# Recognition of an S-Ena Endospore Appendage by a Nanobody

The target is an S-Ena type endospore appendage protein from the Bacillaceae. The site is a surface of β-strands and adjoining loops that mixes hydrophobic, polar and charged side chains. The binder is a 120-residue nanobody.

Target sequence: MKVNIPTEMSGPIVCNSTCGNLLLTDQVPSLKIWKARISMDATVTISVFNSAMSTASVRVLVNRNDESPVEFSVPSGNTLSATVDAAESIIVFGIDTGRTEGKYYLEVCFPVICDDKRKKKKINKKNATRNPAIVK

Starting nanobody: QVQLVESGGGLVQAGGSLRLSCAASGFIDRVVYLNWFRRAPGKEREFVAAISRIDDRTFYTDSVQGRFTISRDHAKNTVSLQMNSLRPEDTAVYYCAAGNGGPGYDLDYWGQGTRVTVSA

Computed backbone of the complex, before any changes:
């Protein structure tokens, strides 16, 4: 081993976790339950429980930076999980019409460079998006 | 990532029909909902219709319900909007858009738009 490589100047890995309820109906058929604030090289572990009382499966889509997304379905009564590198966002949605209820647990881990946190830098880097400027 | 190109706009008389098409390419599996929006002169863009890539469920704004039909061709990755019984107030630039936040919400990708003019 070696270590290996001296990783230059990387800061600590920070991990945050959150959990929440899911209720998906025909009126609210999907939810974006997490989105990276910027391209932060995050690894996420997403766990989704679908209640046995639900009438449909829950589908989970994890979009990744510059790679194909990871998708999986959770049948009612079950919990399934995935750990996904380079995650950009997580969407949960119901398949077909129906009602699904459940819970999720999410852990997000990413490296942080300690000295750069004060530089408010690029909160506003997306001048090229078609967001509000196009709408108005 | 995802590219959207609309076509099919034009001039049509009230009561007539028009079919818009949107070709989607790139990483289209990143998005769940394919949408049509429109922007009338002097107004903000508004949601018209959406279809889920996963199960083909459709969603419409009230003013077009029963007159417009959104559909997909899975083999060609195209989304169409069949517009029947057109009225002058349907005059707008129509945009194809795609995202994941629910029908009509959190749209990350937009086309350039195609103009539809409905004359009295």
């Amino acid at each position: 081993m070696k270590v290996n490589i001296p990783t230059e100047m990387s800061g600590p890995i920070v991990c945050n976790s959150t959990c929440g309820n899911l209720l998906l109906t025909d009126q609210v058929p999907s939810l974006k339950i997490w989105k990276a604030r910027i391209s932060m090289d995050a690894t996420v572990t997403i766990s989704v429980f679908n209640s046995a009382m639900s009438t449909a499966s829950v589908r989970v889509l994890v979009n990744r930076n510059d790679e194909s997304p990871v998708e999986f379905s959770v049948p009612s009564g079950n919990t399934l999980s995935a750990t996904v590198d380079a995650a950009e966002s997580i969407i949960v949605f119901g398949i077909d019409t129906g009602r699904t209820e459940g819970k999720y647990y999410l852990e997000v881990c990413f490296p942080v460079i300690c000295d750069d946190k004060r530089k408010k830098k690029k909160i506003n880097k997306k001048n090229a998006t078609r967001n509000p400027a196009i709408v108005k | 990532q995802v590219q959207l190109v609309e076509s099919g706009g034009g001039l049509v008389q009230a009561g007539g029909s028009l079919r818009l098409s949107c070709a989607a390419s790139g990483f289209i599996d990143r998005v769940v909902y394919l949408n049509w929006f429109r922007r009338a002169p002097g107004k903000e863009r508004e949601f018209v219709a959406a279809i889920s890539r996963i199960d083909d469920r459709t969603f419409y704004t009230d003013s077009v319900q029963g007159r417009f039909t959104i559909s997909r061709d899975h083999a060609k990755n195209t989304v169409s909007l069949q517009m029947n019984s057109l009225r002058p107030e349907d005059t707008a630039v129509y945009y194809c858009a795609a995202g994941n936040g629910g029908p009509g919400y959190d749209l990350d990708y937009w086309g350039q738009g195609t103009r539809v003019t409905v004359s009295a």

Numbering runs sequentially along each chain and follows no antibody scheme. Residues belong to the nanobody unless marked as the target's. At the outset, the first binding loop, CDR1, reaches target Asn63, Pro69, Glu88 and Phe93. CDR2 extends from target Glu71 and Phe93 to Asp26 and Asp96, while CDR3 meets target Ser30, Lys32 and Ile91.

All structures and outcomes here come from computation, not from experiment. Each step mutates the incumbent, the best design so far, and is judged against it.

## Step 1: Asn100Thr

The predicted effect of Asn100Thr on binding is an improvement. In CDR3, Asn100 rests against target Ile91 and makes a backbone hydrogen bond to target Ser30. Threonine keeps the packing and bonds to target Lys32 instead. Its methyl and hydroxyl groups may suit a spot that is partly hydrophobic and partly polar. The mutation is carried forward.

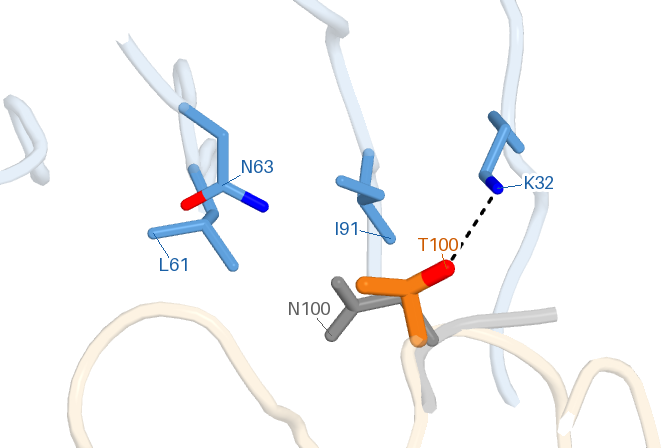
Asn100Thr, with the old side chain gray, the new one orange, and target Lys32, Leu61, Asn63 and Ile91 blue. Here and below, any dashes link polar atoms that lie close in one sampled model; the discussion ignores those that don't recur across predictions.

## Step 2: Asp55Ala + Gly101Tyr + Gly102Asn

The Asp55Ala + Gly101Tyr + Gly102Asn variant is predicted to lose much of its affinity. In the incumbent, Asp55 of CDR2 hydrogen-bonds to the backbone of target Asp96, and both CDR3 glycines make backbone bonds to target Ser30. The variant cannot be placed reliably. A lost bond or a crowded loop could be responsible.

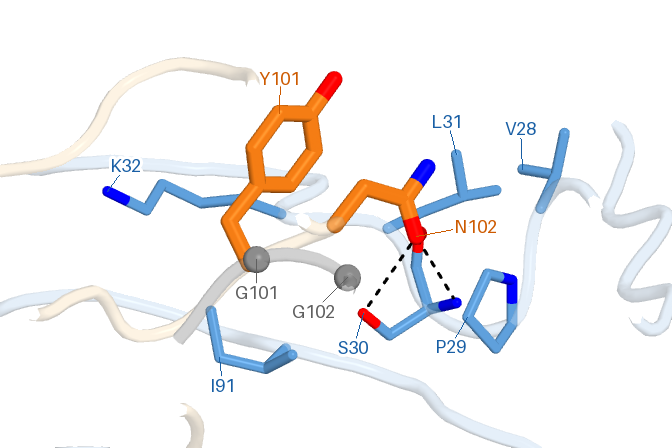
Gly101Tyr and Gly102Asn beside target Pro29, Ser30 and Lys32.

## Step 3: Arg30Phe + Arg53Leu + Arg57Asp

If the binder takes on Arg30Phe + Arg53Leu + Arg57Asp, its engagement is expected to be severely impaired. These arginines of CDR1 and CDR2 form salt bridges with target Glu88, Glu71 and Asp26, respectively. No dependable complex emerges without them, which suggests that charge pairing matters, although their separate shares are unresolved.

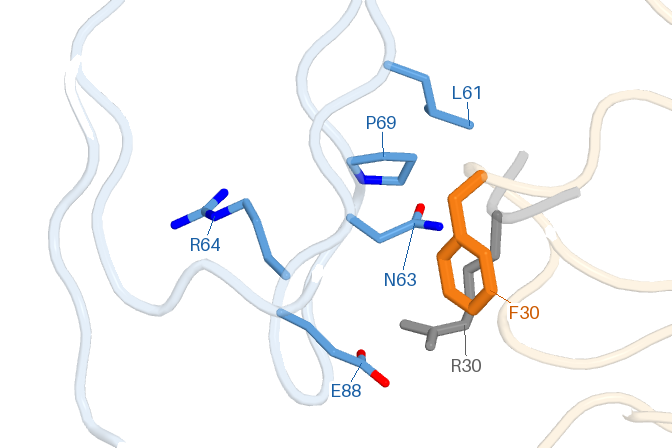
Arg30Phe, overlaid on the incumbent's pose, near target Asn63, Arg64 and Glu88.

## Step 4: Arg30Tyr

As a variant of the incumbent, Arg30Tyr is modelled as a far weaker binder. Besides pairing with target Glu88, Arg30 lies against target Asn63 and hydrogen-bonds to the backbone of target Arg64. With tyrosine, the binding mode becomes uncertain. A neutral, rigid ring probably cannot replace arginine's charge and flexible reach.

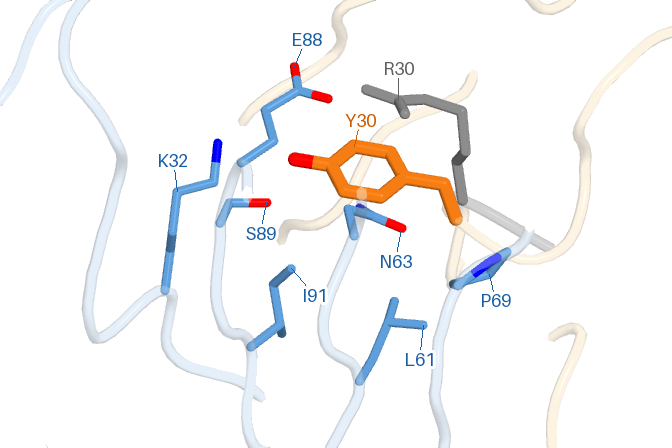
Arg30Tyr, overlaid on the incumbent's pose, among target Asn63, Pro69 and Glu88.

## Step 5: Ile54Thr

The Ile54Thr variant is computed to bind less tightly than the incumbent. Ile54 in CDR2 sits against target Phe93. With threonine, the nanobody docks differently, and the new residue touches target Pro69 and hydrogen-bonds to target Glu71. This arrangement apparently fails to repay the lost hydrophobic contact.

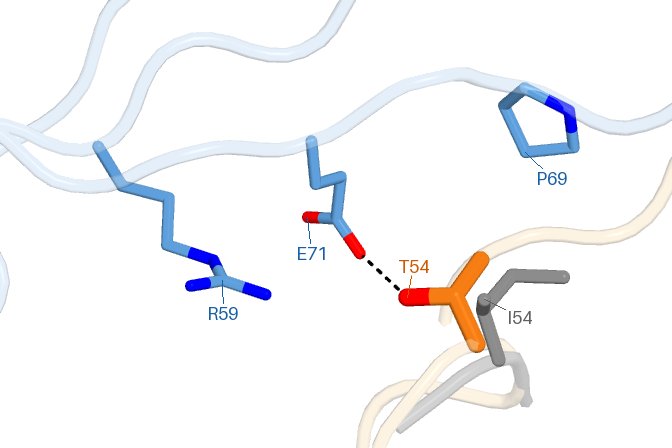
Ile54Thr, with the old binder laid onto the new pose, near target Arg59, Pro69 and Glu71.

## Step 6: Asp108Gln

The modelled effect of Asp108Gln on binding is a large reduction. Asp108 in CDR3 has no persistent contact with the target, yet the variant finds no convincing placement. The contacts do not explain this, though the aspartate may help shape its own loop.

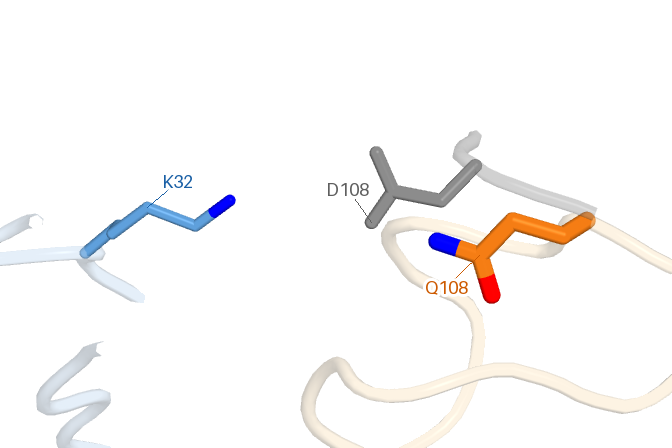
Asp108Gln, shown with target Lys32.

## Step 7: Tyr33His + Thr100Asn + Gly102Phe

The Tyr33His + Thr100Asn + Gly102Phe variant suffers a steep fall in predicted affinity. Tyr33 in CDR1 only grazes target Pro29 and Ser30, whereas Thr100 bonds to target Lys32 and Gly102 to target Ser30. The variant's geometry is unresolved. Undoing the first step and enlarging the glycine may both contribute.

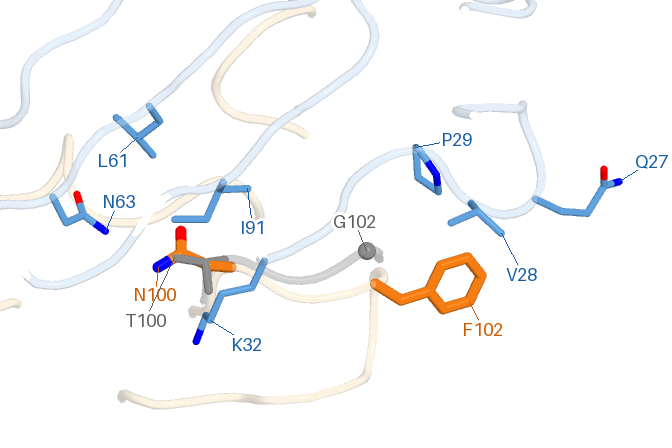
Thr100Asn and Gly102Phe near target Pro29, Lys32 and Ile91.

## Step 8: Tyr105Ile

If the binder takes on Tyr105Ile, its engagement is expected to be roughly preserved. Neither side chain at this CDR3 position makes lasting contact with the target. Thr100 gains a backbone hydrogen bond to target Ser30 without evident benefit, and the incumbent stays.

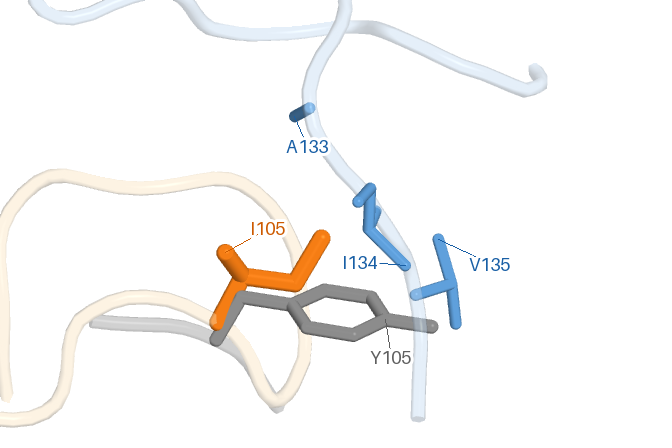
Tyr105Ile, shown with target Ala133, Ile134 and Val135.

## Step 9: Asp29Trp

Asp29Trp yields a much weaker predicted binder. Asp29 in CDR1 leans on target Pro69. Aromatic rings often stack well on proline, but the tryptophan variant has no well-defined position on the target. The indole may be too large, or the loop may need the aspartate.

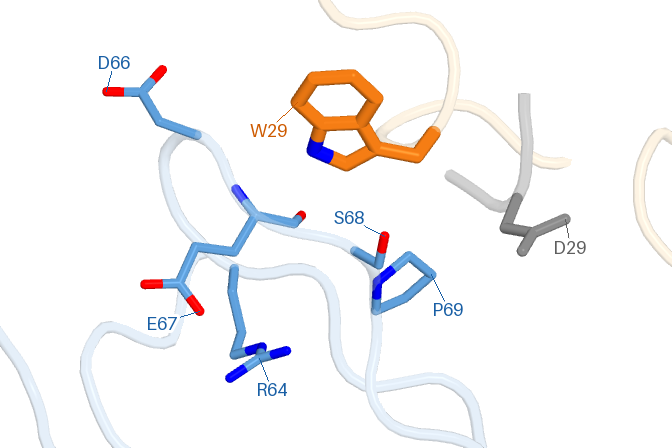
Asp29Trp beside target Asp66, Glu67, Ser68 and Pro69.

## Step 10: Gly101His

The Gly101His variant is computed to bind far less tightly than the incumbent. Gly101 bonds through its backbone to target Ser30, and histidine leaves the docking in doubt. Glycine permits close approaches and unusual backbone angles, either of which CDR3 may require here.

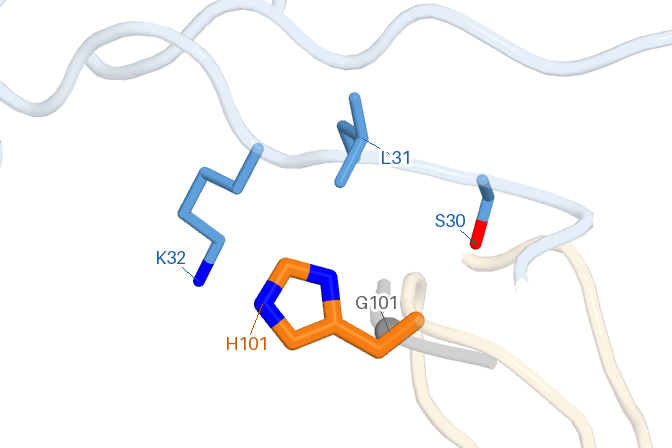
Gly101His beside target Ser30, Leu31 and Lys32.

## Step 11: Gly102Phe

The predicted effect of Gly102Phe on binding is a sharp reduction. Gly102 also makes a backbone bond to target Ser30, and again the variant gives no trustworthy complex. This mutation alone could account for step 7, perhaps because the loop has little room for a ring.

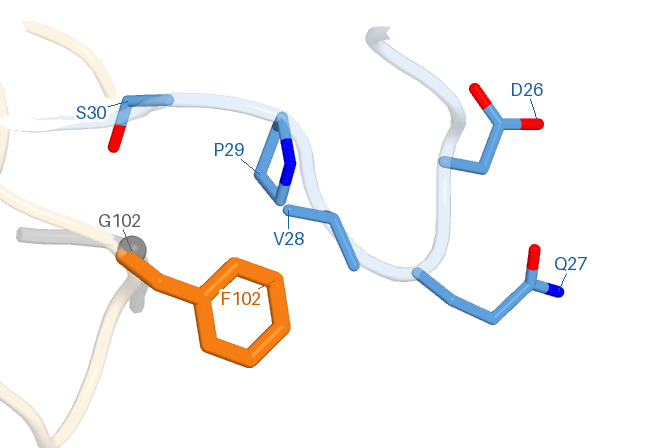
Gly102Phe, overlaid on the incumbent's pose, along target Asp26 through Ser30.

## Step 12: Asp55Asn

The Asp55Asn variant loses modelled affinity. Asp55 bonds to the backbone of target Asp96 despite the nearness of their negative charges. Asparagine removes that repulsion but bonds to the backbone of target Ile95 instead. The original bond seems to be worth more than the electrostatic relief.

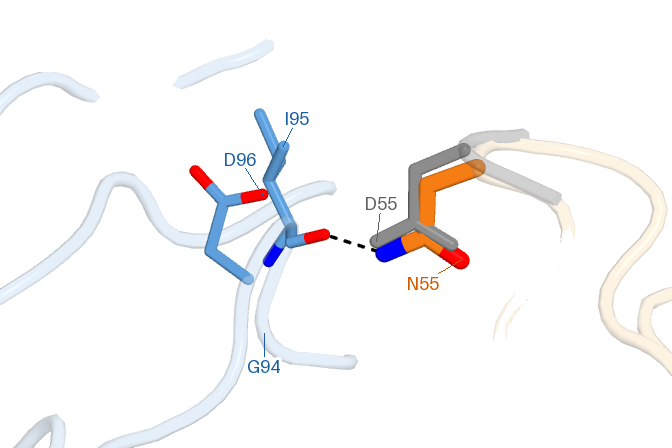
Asp55Asn beside target Gly94, Ile95 and Asp96.

## Step 13: Ser52Gln + Ile54Thr + Tyr105Asp

If the binder takes on Ser52Gln + Ile54Thr + Tyr105Asp, its engagement is expected to be greatly enhanced. Ser52 in CDR2 has no stable partner, whereas the longer glutamine reaches target Phe93 and hydrogen-bonds to the backbone of target Gly94. Residue 54 shifts from target Phe93 to Ile95, and residue 105 still lacks a lasting contact. Elsewhere, Gln1 gains a hydrogen bond to target Asp66, and Thr100 a backbone bond to target Ser30.

Gln52 is a plausible contributor, but this step cannot apportion credit. All three mutations enter the incumbent.

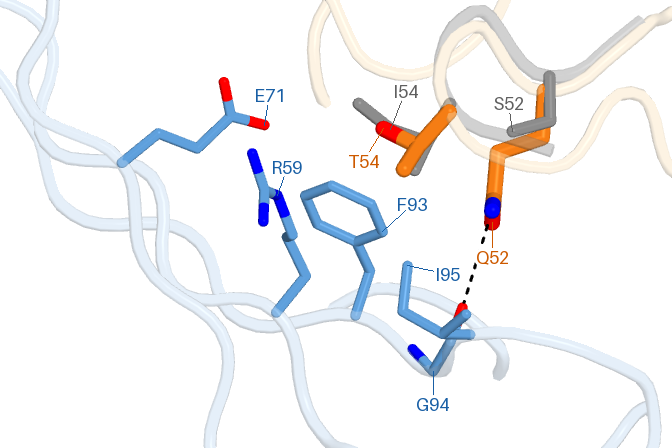
Ser52Gln and Ile54Thr near target Phe93, Gly94 and Ile95.

## Step 14: Phe27Leu + Arg30Asp + Tyr33Ile

As a variant of the new incumbent, Phe27Leu + Arg30Asp + Tyr33Ile is modelled as a far weaker binder. Before these CDR1 changes, Phe27 rests on target Glu67, Arg30 pairs with target Glu88, and Tyr33 brushes target Pro29. Afterward, no reliable arrangement is found. Charge reversal opposite target Glu88 is a likely cause, though it is not isolated.

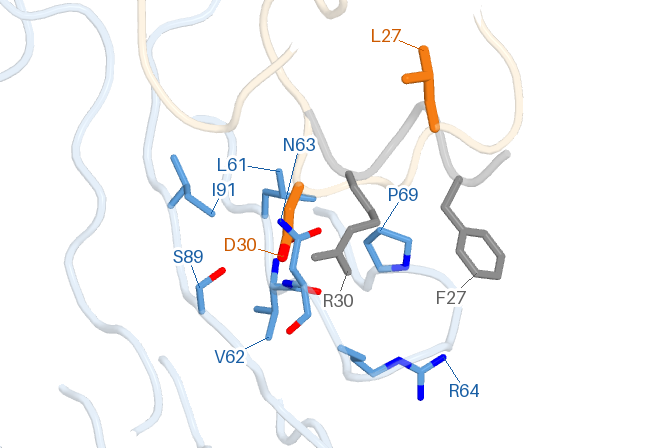
Phe27Leu and Arg30Asp, overlaid on the incumbent's pose, near target Asn63, Arg64 and Pro69.

## Step 15: Arg30Gln + Val32Ile + Gly102Tyr

The Arg30Gln + Val32Ile + Gly102Tyr variant is predicted to bind much less tightly. Gln30 keeps the backbone bond to target Asn63 but loses arginine's other contacts, including the salt bridge. Where Val32 touches target Phe93, isoleucine also reaches target Leu61 and Ile91. Tyr102 lies against target Pro29, which glycine only skims. Meanwhile, Phe27 leaves target Glu67, and Thr54 moves from target Ile95 to Phe93. The added packing apparently cannot offset the losses.

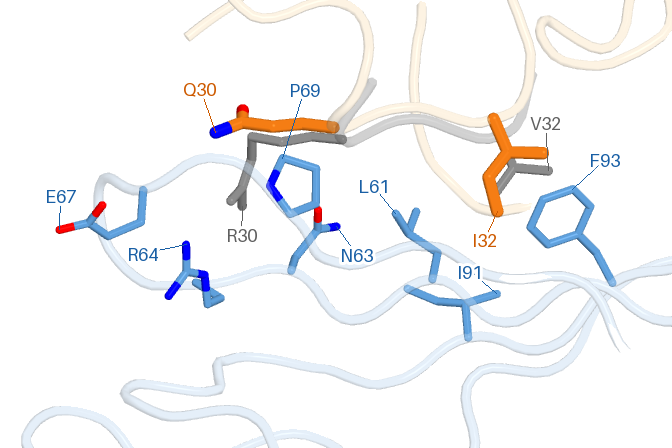
Arg30Gln and Val32Ile among target Leu61, Asn63, Ile91 and Phe93.

## Step 16: Gln52Met

The computed effect of Gln52Met on binding is a reduction. Methionine still touches target Phe93 but lacks the hydrogen bond to target Gly94. Tyr33 gains packing and a hydrogen bond at target Ser30, while Thr100 loses its backbone bond there and Thr54 trades target Ile95 for Phe93. Since the two side chains are similar in length, glutamine's amide appears to matter.

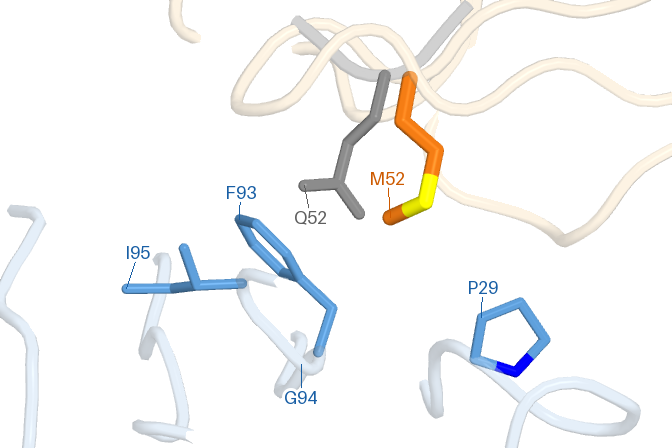
Gln52Met near target Pro29, Phe93, Gly94 and Ile95.

## Step 17: Thr54Ile

The Thr54Ile variant gains predicted affinity. Threonine contacts target Ile95, whereas isoleucine spans target Phe93 and Ile95. In agreement with step 5, the larger nonpolar side chain seems to suit this patch, so step 13 probably succeeds despite its threonine. The reversion is kept.

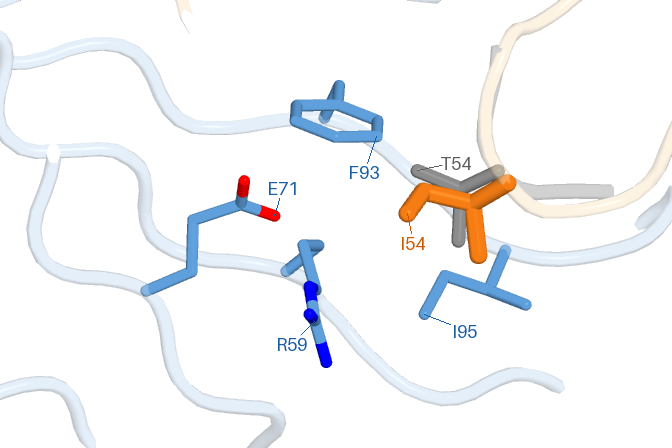
Thr54Ile near target Glu71, Phe93 and Ile95.

## The resulting design

The best design overall is Ser52Gln + Asn100Thr + Tyr105Asp. It is predicted to bind far better than the starting nanobody, and its interface is modelled with confidence.

Final sequence: QVQLVESGGGLVQAGGSLRLSCAASGFIDRVVYLNWFRRAPGKEREFVAAIQRIDDRTFYTDSVQGRFTISRDHAKNTVSLQMNSLRPEDTAVYYCAAGTGGPGDDLDYWGQGTRVTVSA

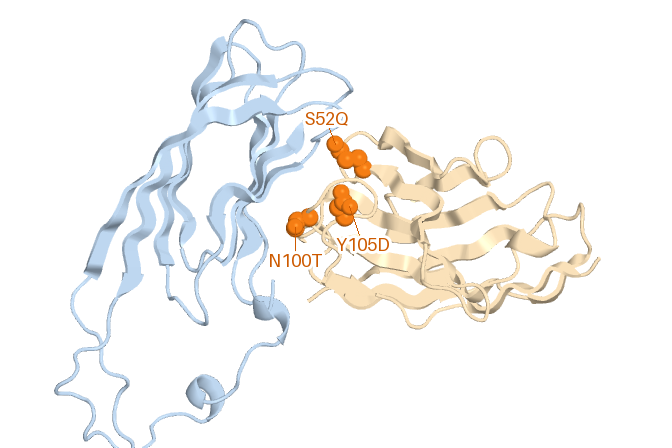
The final complex, with the target pale blue, the binder pale orange, and the side chains that differ from the start as orange spheres.

## What the target asks of a binder

The predictions favor hydrophobic cover for target Phe93 and Ile95, bordered by polar bonds. Isoleucine at 54 spans both, Val32 adds to the packing, and glutamine at 52 combines reach with a hydrogen bond to target Gly94. Threonine is preferred to asparagine at 100, beside target Ile91, although its bond to target Lys32 is absent from the final model.

Around this core, the models favor arginine at 30, facing target Glu88, and aspartate at 55, facing the backbone of target Asp96. Arg53, Arg57 and Asp106 pair with target Glu71, Asp26 and Lys32, respectively, though none is tested alone. Position 105 appears tolerant, and its aspartate has no demonstrated benefit of its own.

The predictions argue against replacing Arg30, putting bulky rings at 29, 101 or 102, and exchanging Asp55 or Asp108 for an amide. Even a residue that sits near a like charge, or makes no lasting contact, can be worth keeping.